The target was Fc receptor-like protein 5 from Percomorphaceae, possibly just one domain of it: MKATALRIRLLMKVLVVQLAQVQNSYCAQDNGAAFPRVLPNRLQFFEYEFISFNCEFGGSAEWRVMRTLQEITPTNISNWETSAGSGTINPAFSSDSGEYWCEDGDGHRSNALNISVTAGSVILESPVHVTDGDHVTLKCQKKKDSGHPIAEFYKDGLHIKTVYEGNMVISNVSASDEGLYKCYISGAGESPESWLTVRGET

The starting binder was a nanobody (VHH) of 118 residues: EVQLVESGGGVVQPGGSLRLSCAASGFTFSTYNDDWYRQAAGIERELIATIYSNGNTAYVDSVKGRFTISRDNSENTMYLQMNSLRAEDTGLYYCARRTFDGELKLYWGQGTLVTVSS

Folding the sequences together gives this model.
């Protein structure tokens, strides 16, 4: 293996460790504020949907909806409007995918939502987080309703279940159920990936 | 060049059996899911069976209990054993392969005709 390839592998290992440490800090973050309220109440959207966010958590703090987009290319931002405690995307495009959170004037941040807007025909509806011991419903949704979709669910790239009505239920969820989920519908394609976070009891 | 080639189609009486084969060549990936589809005249191609990389299988209700998908990785071939055939099973049968290398890619065979008639 050439010396250049070895250096790349070493840099990738360092990056993976740093990302894991950042992810651990993010997963352990508890700032007392909930997530922004999102309508529709899901994390994945088709293009051209209307998406609204609300940061009205109560108290006297003045919260704003903030975002960091996943893509760094220039984007049209005329579809993103914010006002005191709220924000809207109308219409949504795949370039609106990214992190969305609430922030007050002192720099305190809520938890962040990872929003995916897909140009594809399939989304995965999953909860932002669940508590250990709960049951969790994952829904594989097709853009065009065309009868009885068969949905395949994947965790960390591996098939885990095929269902005939688009839903999968995970009973008595545990930390081992954390992971990167996606779904697939024949003829329609696959959803974006979504991380399922399992929190311990408080 | 990647290729999927179906064989084993033919004419059979209701209640009979056929075994379809799908020979795969030119694929360099070790992780894939394999599917069988069928297409009756005037109807969209429909998924009927899948075998996953971990060996799990799935079937639509209309073929469940009558059809069996299997795969022999050493021969790069997958199969569809079709038993208790009915007139409504008549159509073109396609094999397909889905590969994963950071994105989903879908490959198709050319199809083999199955005719169930008395």
């Amino acid at each position: 293996m050439k010396a250049t390839a070895l250096r790349i592998r070493l840099l990738m290992k360092v990056l993976v460790v740093q990302l894991a440490q950042v992810q651990n800090s993010y997963c352990a973050q508890d700032n007392g504020a909930a997530f922004p309220r999102v309508l529709p109440n899901r994390l994945q959207f088709f293009e051209y949907e209307f998406i609204s966010f609300n940061c009205e958590f109560g108290g006297s703090a003045e919260w704003r909806v903030m975002r960091t987009l996943q893509e760094i290319t220039p984007t049209n931002i005329s579809n993103w409007e914010t006002s005191a405690g709220s924000g809207t995307i109308n219409p949504a495009f795949s370039s609106d995918s990214g992190e969305y959170w609430c922030e007050d004037g002192d720099g305190h941040r809520s938890n962040a939502l990872n929003i995916s807007v897909t140009a594809g025909s399939v989304i995965l509806e999953s909860p932002v987080h669940v508590t250990d011991g709960d049951h969790v419903t994952l829904k594989c949704q097709k853009k065009k309703d065309s009868g009885h979709p068969i949905a395949e669910f994947y965790k960390d790239g591996l098939h885990i279940k095929t269902v005939y009505e688009g839903n999968m239920v995970i009973s008595n969820v545990s930390a081992s159920d954390e992971g990167l989920y996606k779904c697939y519908i024949s003829g329609a394609g696959e959803s974006p990936e979504s991380w399922l976070t399992v929190r311990g009891e408080t | 060049e990647v290729q999927l080639v179906e064989s084993g189609g033919g004419v059979v009486q209701p209640g009979g059996s056929l075994r379809l084969s799908c020979a795969a060549s030119g694929f360099t990936f070790s992780t894939y899911n394999d599917d069988w589809y069928r297409q009756a005249a005037g109807i969209e191609r429909e998924l009927i069976a899948t075998i996953y990389s971990n060996g799990n299988t799935a079937y639509v209700d209309s073929v469940k209990g009558r059809f069996t998908i299997s795969r022999d990785n050493s021969e790069n071939t997958m199969y569809l054993q079709m038993n208790s055939l009915r007139a409504e099973d008549t159509g073109l049968y396609y094999c397909a392969r889905r590969t994963f290398d950071g994105e989903l890619k879908l490959y198709w065979g050319q199809g083999t005709l199955v005719t169930v008639s008395s």

The site lay mostly on strands of the target, which supplied aromatic Y154 and Y184, aliphatic L158 and I160, polar H159 and T162, and charged E152, K182 and E190. Loops added I150, Y164 and S186. Numbering runs sequentially along each chain and follows no antibody scheme. All structures and binding changes were computed rather than measured, with each outcome reflecting how a structure prediction model scored that variant's interface. Each mutant was made from, and compared with, the best design up to that point, called the incumbent.

The first mutant carried R98Q, which exchanged a positive side chain in the binder's CDR3 for a neutral amide. The starting design could not be placed reliably on the target, so R98 had no contacts to inspect. The mutant ranked worse. Its placement was also uncertain, leaving no structural explanation.

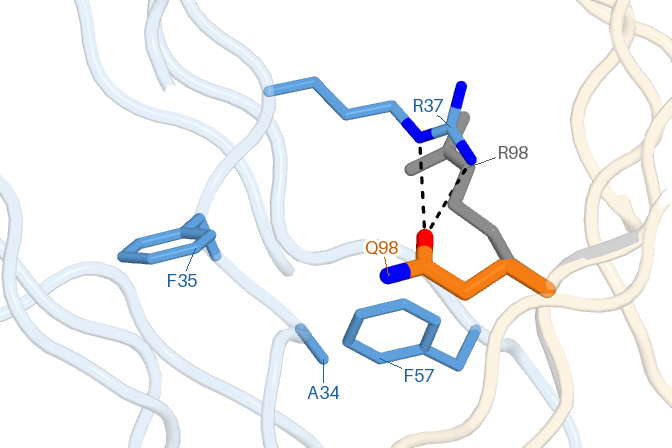
R98Q is overlaid near target A34, F35, R37 and F57, with the old side chain gray, the new one orange and target residues blue. These views use one predicted model apiece and draw its polar contacts as dashes; the description keeps to bonds found in a majority of the models.

T50Y put a large aromatic ring in place of a small CDR2 threonine whose partners were likewise unknown. The calculation disfavored it. No dependable pose emerged, so any appeal to the added bulk was only a guess.

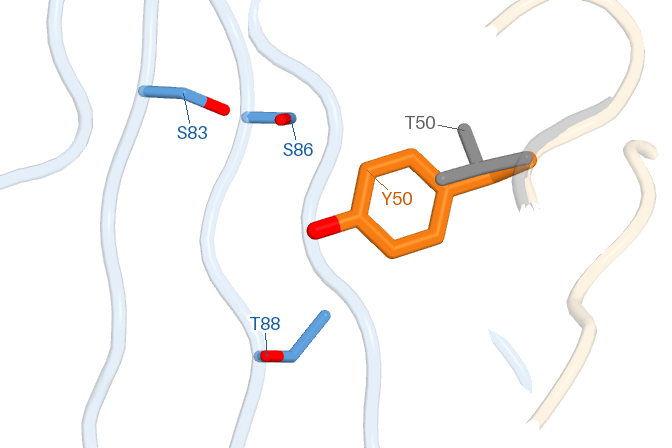
T50Y is shown with target S83, S86 and T88, the old binder laid onto the new pose.

Also in CDR2, Y52Q traded a tyrosine, again without assignable contacts, for a flexible amide. Predicted affinity decreased. The binding mode was still unresolved, and the starting design remained the incumbent.

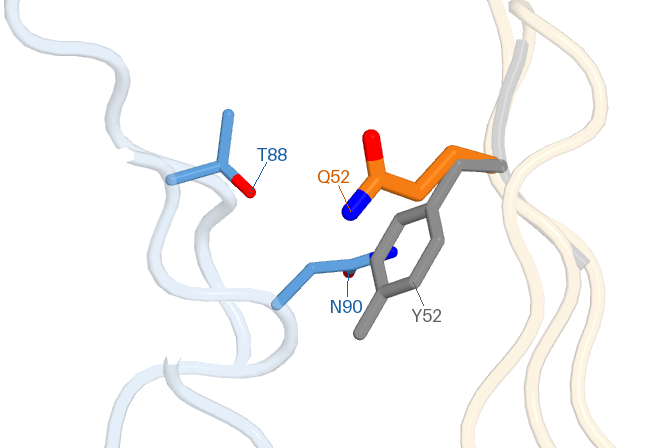
Y52Q appears beside target T88 and N90, with the old binder superposed on the new pose.

A58S added a hydroxyl to a CDR2 alanine that had no established partner. Computed binding went up sharply, and this mutant became the incumbent. The nanobody now took a well-defined pose, with S58 resting against target T162. A small polar side chain may have suited the threonine's partly polar surface, although so modest a contact hardly explained the size of the gain.

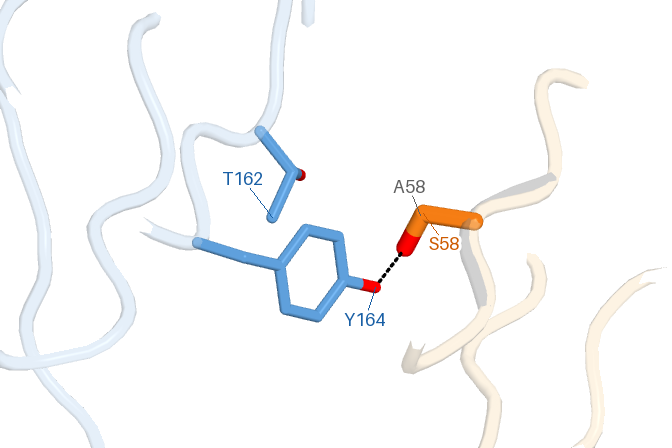
A58S is drawn with target T162 and Y164, the old binder laid onto the new pose.

In CDR3, L104 lay against target Y184 and E190, and L104M replaced it with an unbranched hydrophobic chain of similar size. The ranking was essentially unchanged, so the incumbent kept its leucine. M104 held on to Y184 but not E190, which suggested that packing against this glutamate mattered little.

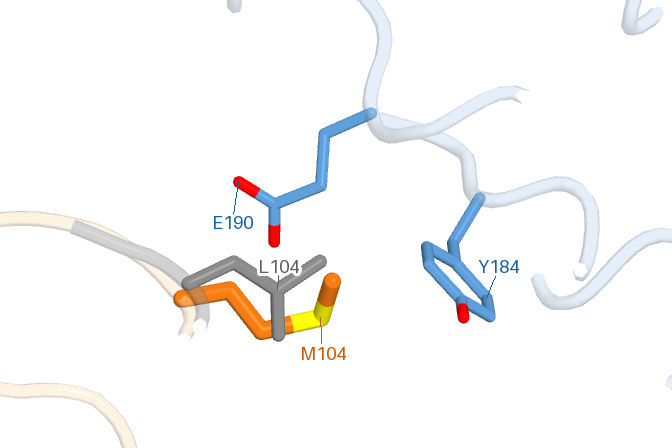
L104M is seen next to target Y184 and E190.

Binder R98 could now be seen forming a salt bridge with target E152 and leaning on Y184. The replacement R98W was far inferior by the score, and the model could no longer settle on a pose. Arginine can pair its charge with a carboxylate while lying along an aromatic ring. Tryptophan offers a flat surface but no charge, and a missing charge would also fit the earlier result with glutamine.

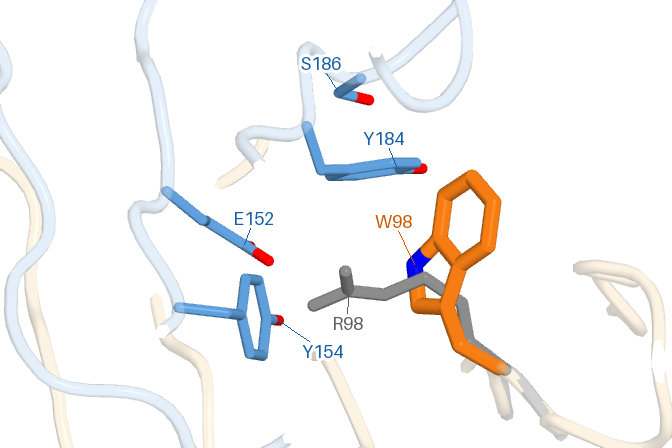
R98W is laid onto the earlier pose among target E152, Y154, Y184 and S186.

T50K introduced a long, positive side chain where the binder's threonine only grazed target E152. Predicted affinity decreased steeply. The mutant had no trustworthy pose, and thus no evidence of a new salt bridge. Since tyrosine had also lost ground here, the position probably had little room for a large residue, even one opposite in charge to its neighbor on the target.

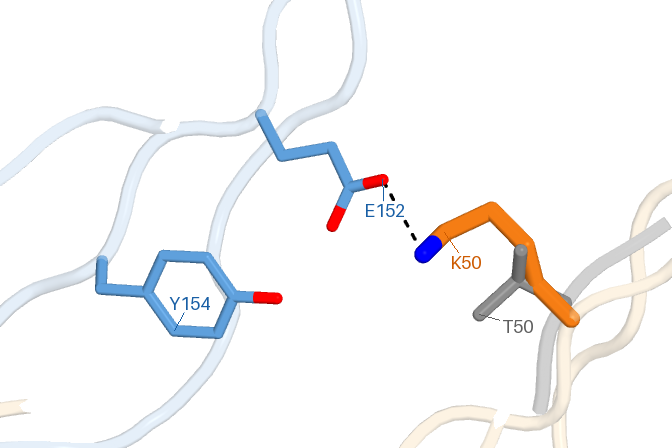
T50K is shown with target E152 and Y154.

The next mutant combined Y59I in CDR2 with F100M and L104M in CDR3. Beforehand, Y59 made a backbone hydrogen bond to target Y164, F100 just brushed E190, and L104 touched Y184 and E190. The calculation favored the combination, and all three replacements joined S58 in the incumbent. I59 kept the backbone bond, which needs no particular side chain, and M104 kept the leucine's partners. M100 now packed against target Y154, while binder Y52 lost its contact with that ring. Flexible methionine often fits well against aromatic rings, making M100 a plausible contributor, but neither it nor I59 was tested alone, and L104M by itself had been neutral.

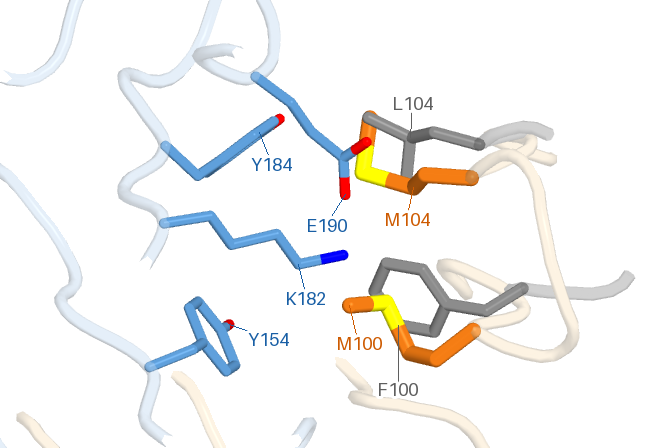
L104M and F100M appear with target Y154, K182, Y184 and E190.

Y52W enlarged a binder residue that hydrogen-bonded to target E152 and T162 and packed against E152 and H159. This mutant ranked far worse. Its position on the target became uncertain. Tryptophan is aromatic too, but it is wider and lacks the hydroxyl, so it probably could not reproduce the tyrosine's polar contacts in the same space.

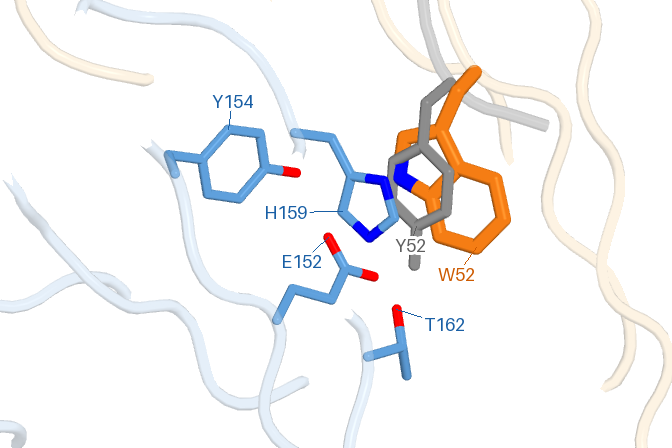
Y52W is drawn among target E152, Y154, H159 and T162.

S58Q and I59W in CDR2 were then tried with G102Q in CDR3. In the incumbent, S58 touched target T162, the I59 backbone bonded to Y164, and G102 had no consistent partner. Computed binding went down a long way. Q58 still met T162 and added a hydrogen bond to Y164, W59 retained the backbone bond, and Q102 skimmed E190. However, the pose shifted, and binder N56 lost a hydrogen bond to target H159. The larger side chains may have pushed the nanobody out of register, although the blame could not be assigned to any one of them.

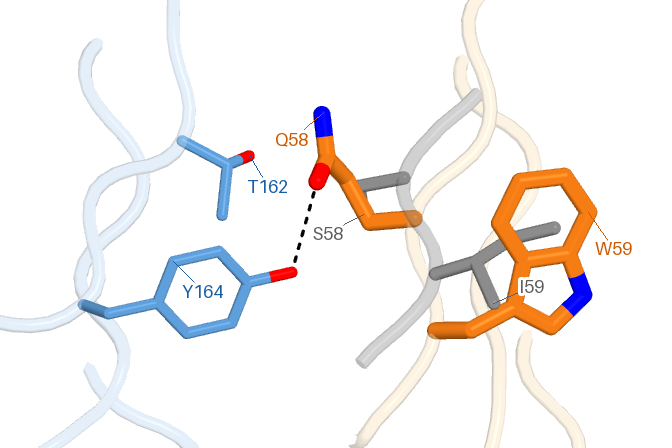
S58Q and I59W are shown beside target T162 and Y164.

Y52L offered a purely aliphatic side chain in place of the tyrosine that bonded to target E152 and T162 and lay against H159. It was strongly disfavored by the calculation. The nanobody adopted a different pose, with L52 against target I150, T162 and Y164. Glutamine, tryptophan and leucine had each fallen short, suggesting that this position needed the tyrosine's ring and hydroxyl together.

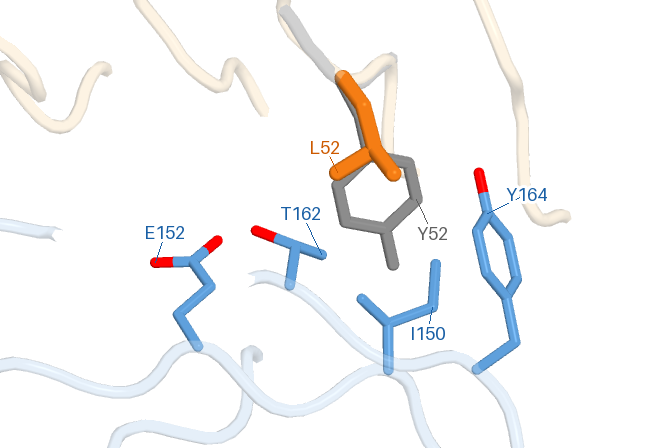
Y52L appears with target I150, E152, T162 and Y164, the old binder superposed on the new pose.

S58F placed an aromatic ring where the binder's serine touched only target T162. Predicted affinity increased, and F58 was carried forward with I59, M100 and M104. The ring reached across target I150, T162 and Y164, probably covering a largely nonpolar patch that serine was too small to span. The backbone hydrogen bond to Y164 also passed from binder I59 to framework D61, which packed against that tyrosine as well.

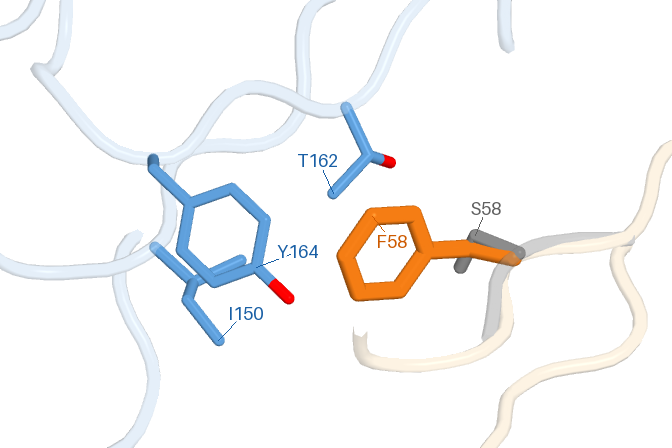
S58F is shown with target I150, T162 and Y164, the old binder laid onto the new pose.

Another mutant brought together F58Y, R98I and M104G. F58 had covered target I150, T162 and Y164, R98 had paired with E152, and both R98 and M104 had rested on Y184. By the score, the result was greatly inferior. No reliable pose remained to show new contacts. Loss of the salt bridge would agree with the other replacements of R98, but the added hydroxyl at 58 and the missing side chain at 104 could also have contributed.

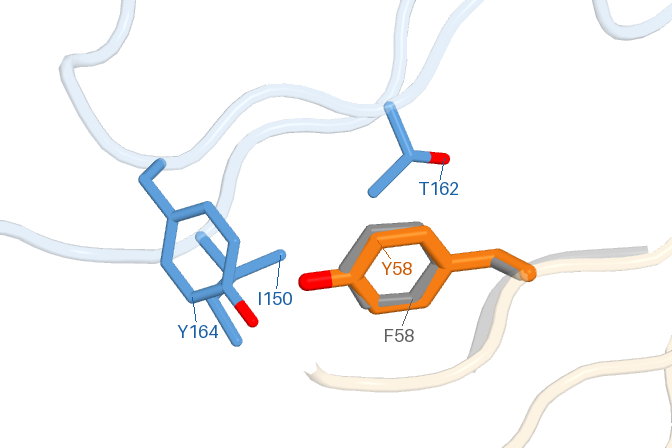
F58Y is laid onto the earlier pose beside target I150, T162 and Y164.

F58P exchanged the ring lying across target I150, T162 and Y164 for proline. Computed binding went down heavily, and the model lost confidence in the placement. Smaller size alone seemed an incomplete explanation, because serine had supported a defined pose. Proline also restricts the backbone and removes its amide hydrogen, so it may have distorted this stretch of CDR2.

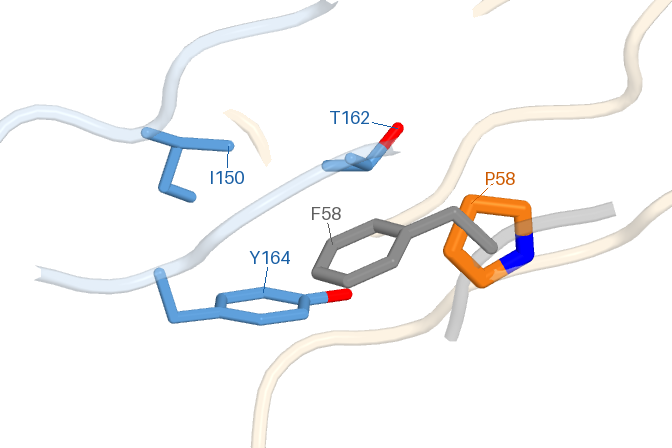
F58P is drawn with target I150, T162 and Y164.

M104D put a negative charge in CDR3 where methionine lay against target Y184. Predicted affinity stayed about level, and the incumbent was retained. D104 packed against target G189 and hydrogen-bonded to the backbone of E190, but sat close to that glutamate's like charge. Meanwhile, binder M100 gained a backbone hydrogen bond to target K182 and contacts with Y184 and E190. These additions may have roughly offset the repulsion and the lost methionine packing.

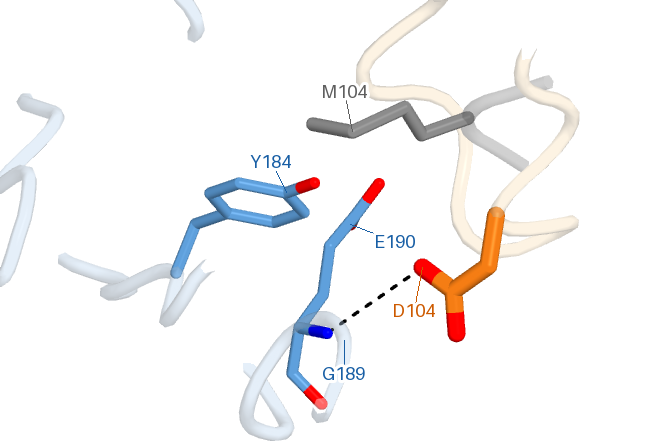
M104D is seen with target Y184, G189 and E190.

The best design overall was the one produced by S58F. It differed from the start by A58F, Y59I, F100M and L104M, ranked far better, and had a confidently predicted interface. Its sequence was: EVQLVESGGGVVQPGGSLRLSCAASGFTFSTYNDDWYRQAAGIERELIATIYSNGNTFIVDSVKGRFTISRDNSENTMYLQMNSLRAEDTGLYYCARRTMDGEMKLYWGQGTLVTVSS

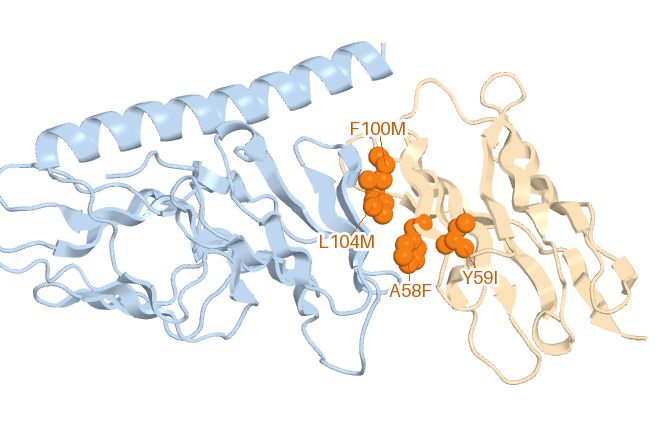
The whole final complex is shown with the target pale blue, the binder pale orange and the side chains that differ from the start as orange spheres.

Taken together, the predictions favored a binder that satisfied target E152 and covered the aromatic surface of the site. Binder R98 supplied a long, positive side chain for E152 and Y184, while Y52 hydrogen-bonded to E152 and T162 and, in the final model, packed against E152, Y154 and H159. Position 58 did best with phenylalanine spanning target I150, T162 and Y164. Around these, binder N33 hydrogen-bonded to target Y154, N54 and N56 to H159, and framework Y37 to S186, while L47 met I150 and D61 met Y164. None of those supporting positions was varied, so their importance remained untested.

The calculations were more tolerant at binder position 104, where methionine ranked like leucine and aspartate like methionine. They favored I59 and M100, the latter against target Y154, only as part of a combination. They argued against replacing R98 or Y52, putting a large residue at 50 or proline at 58, and enlarging 58, 59 and 102 together.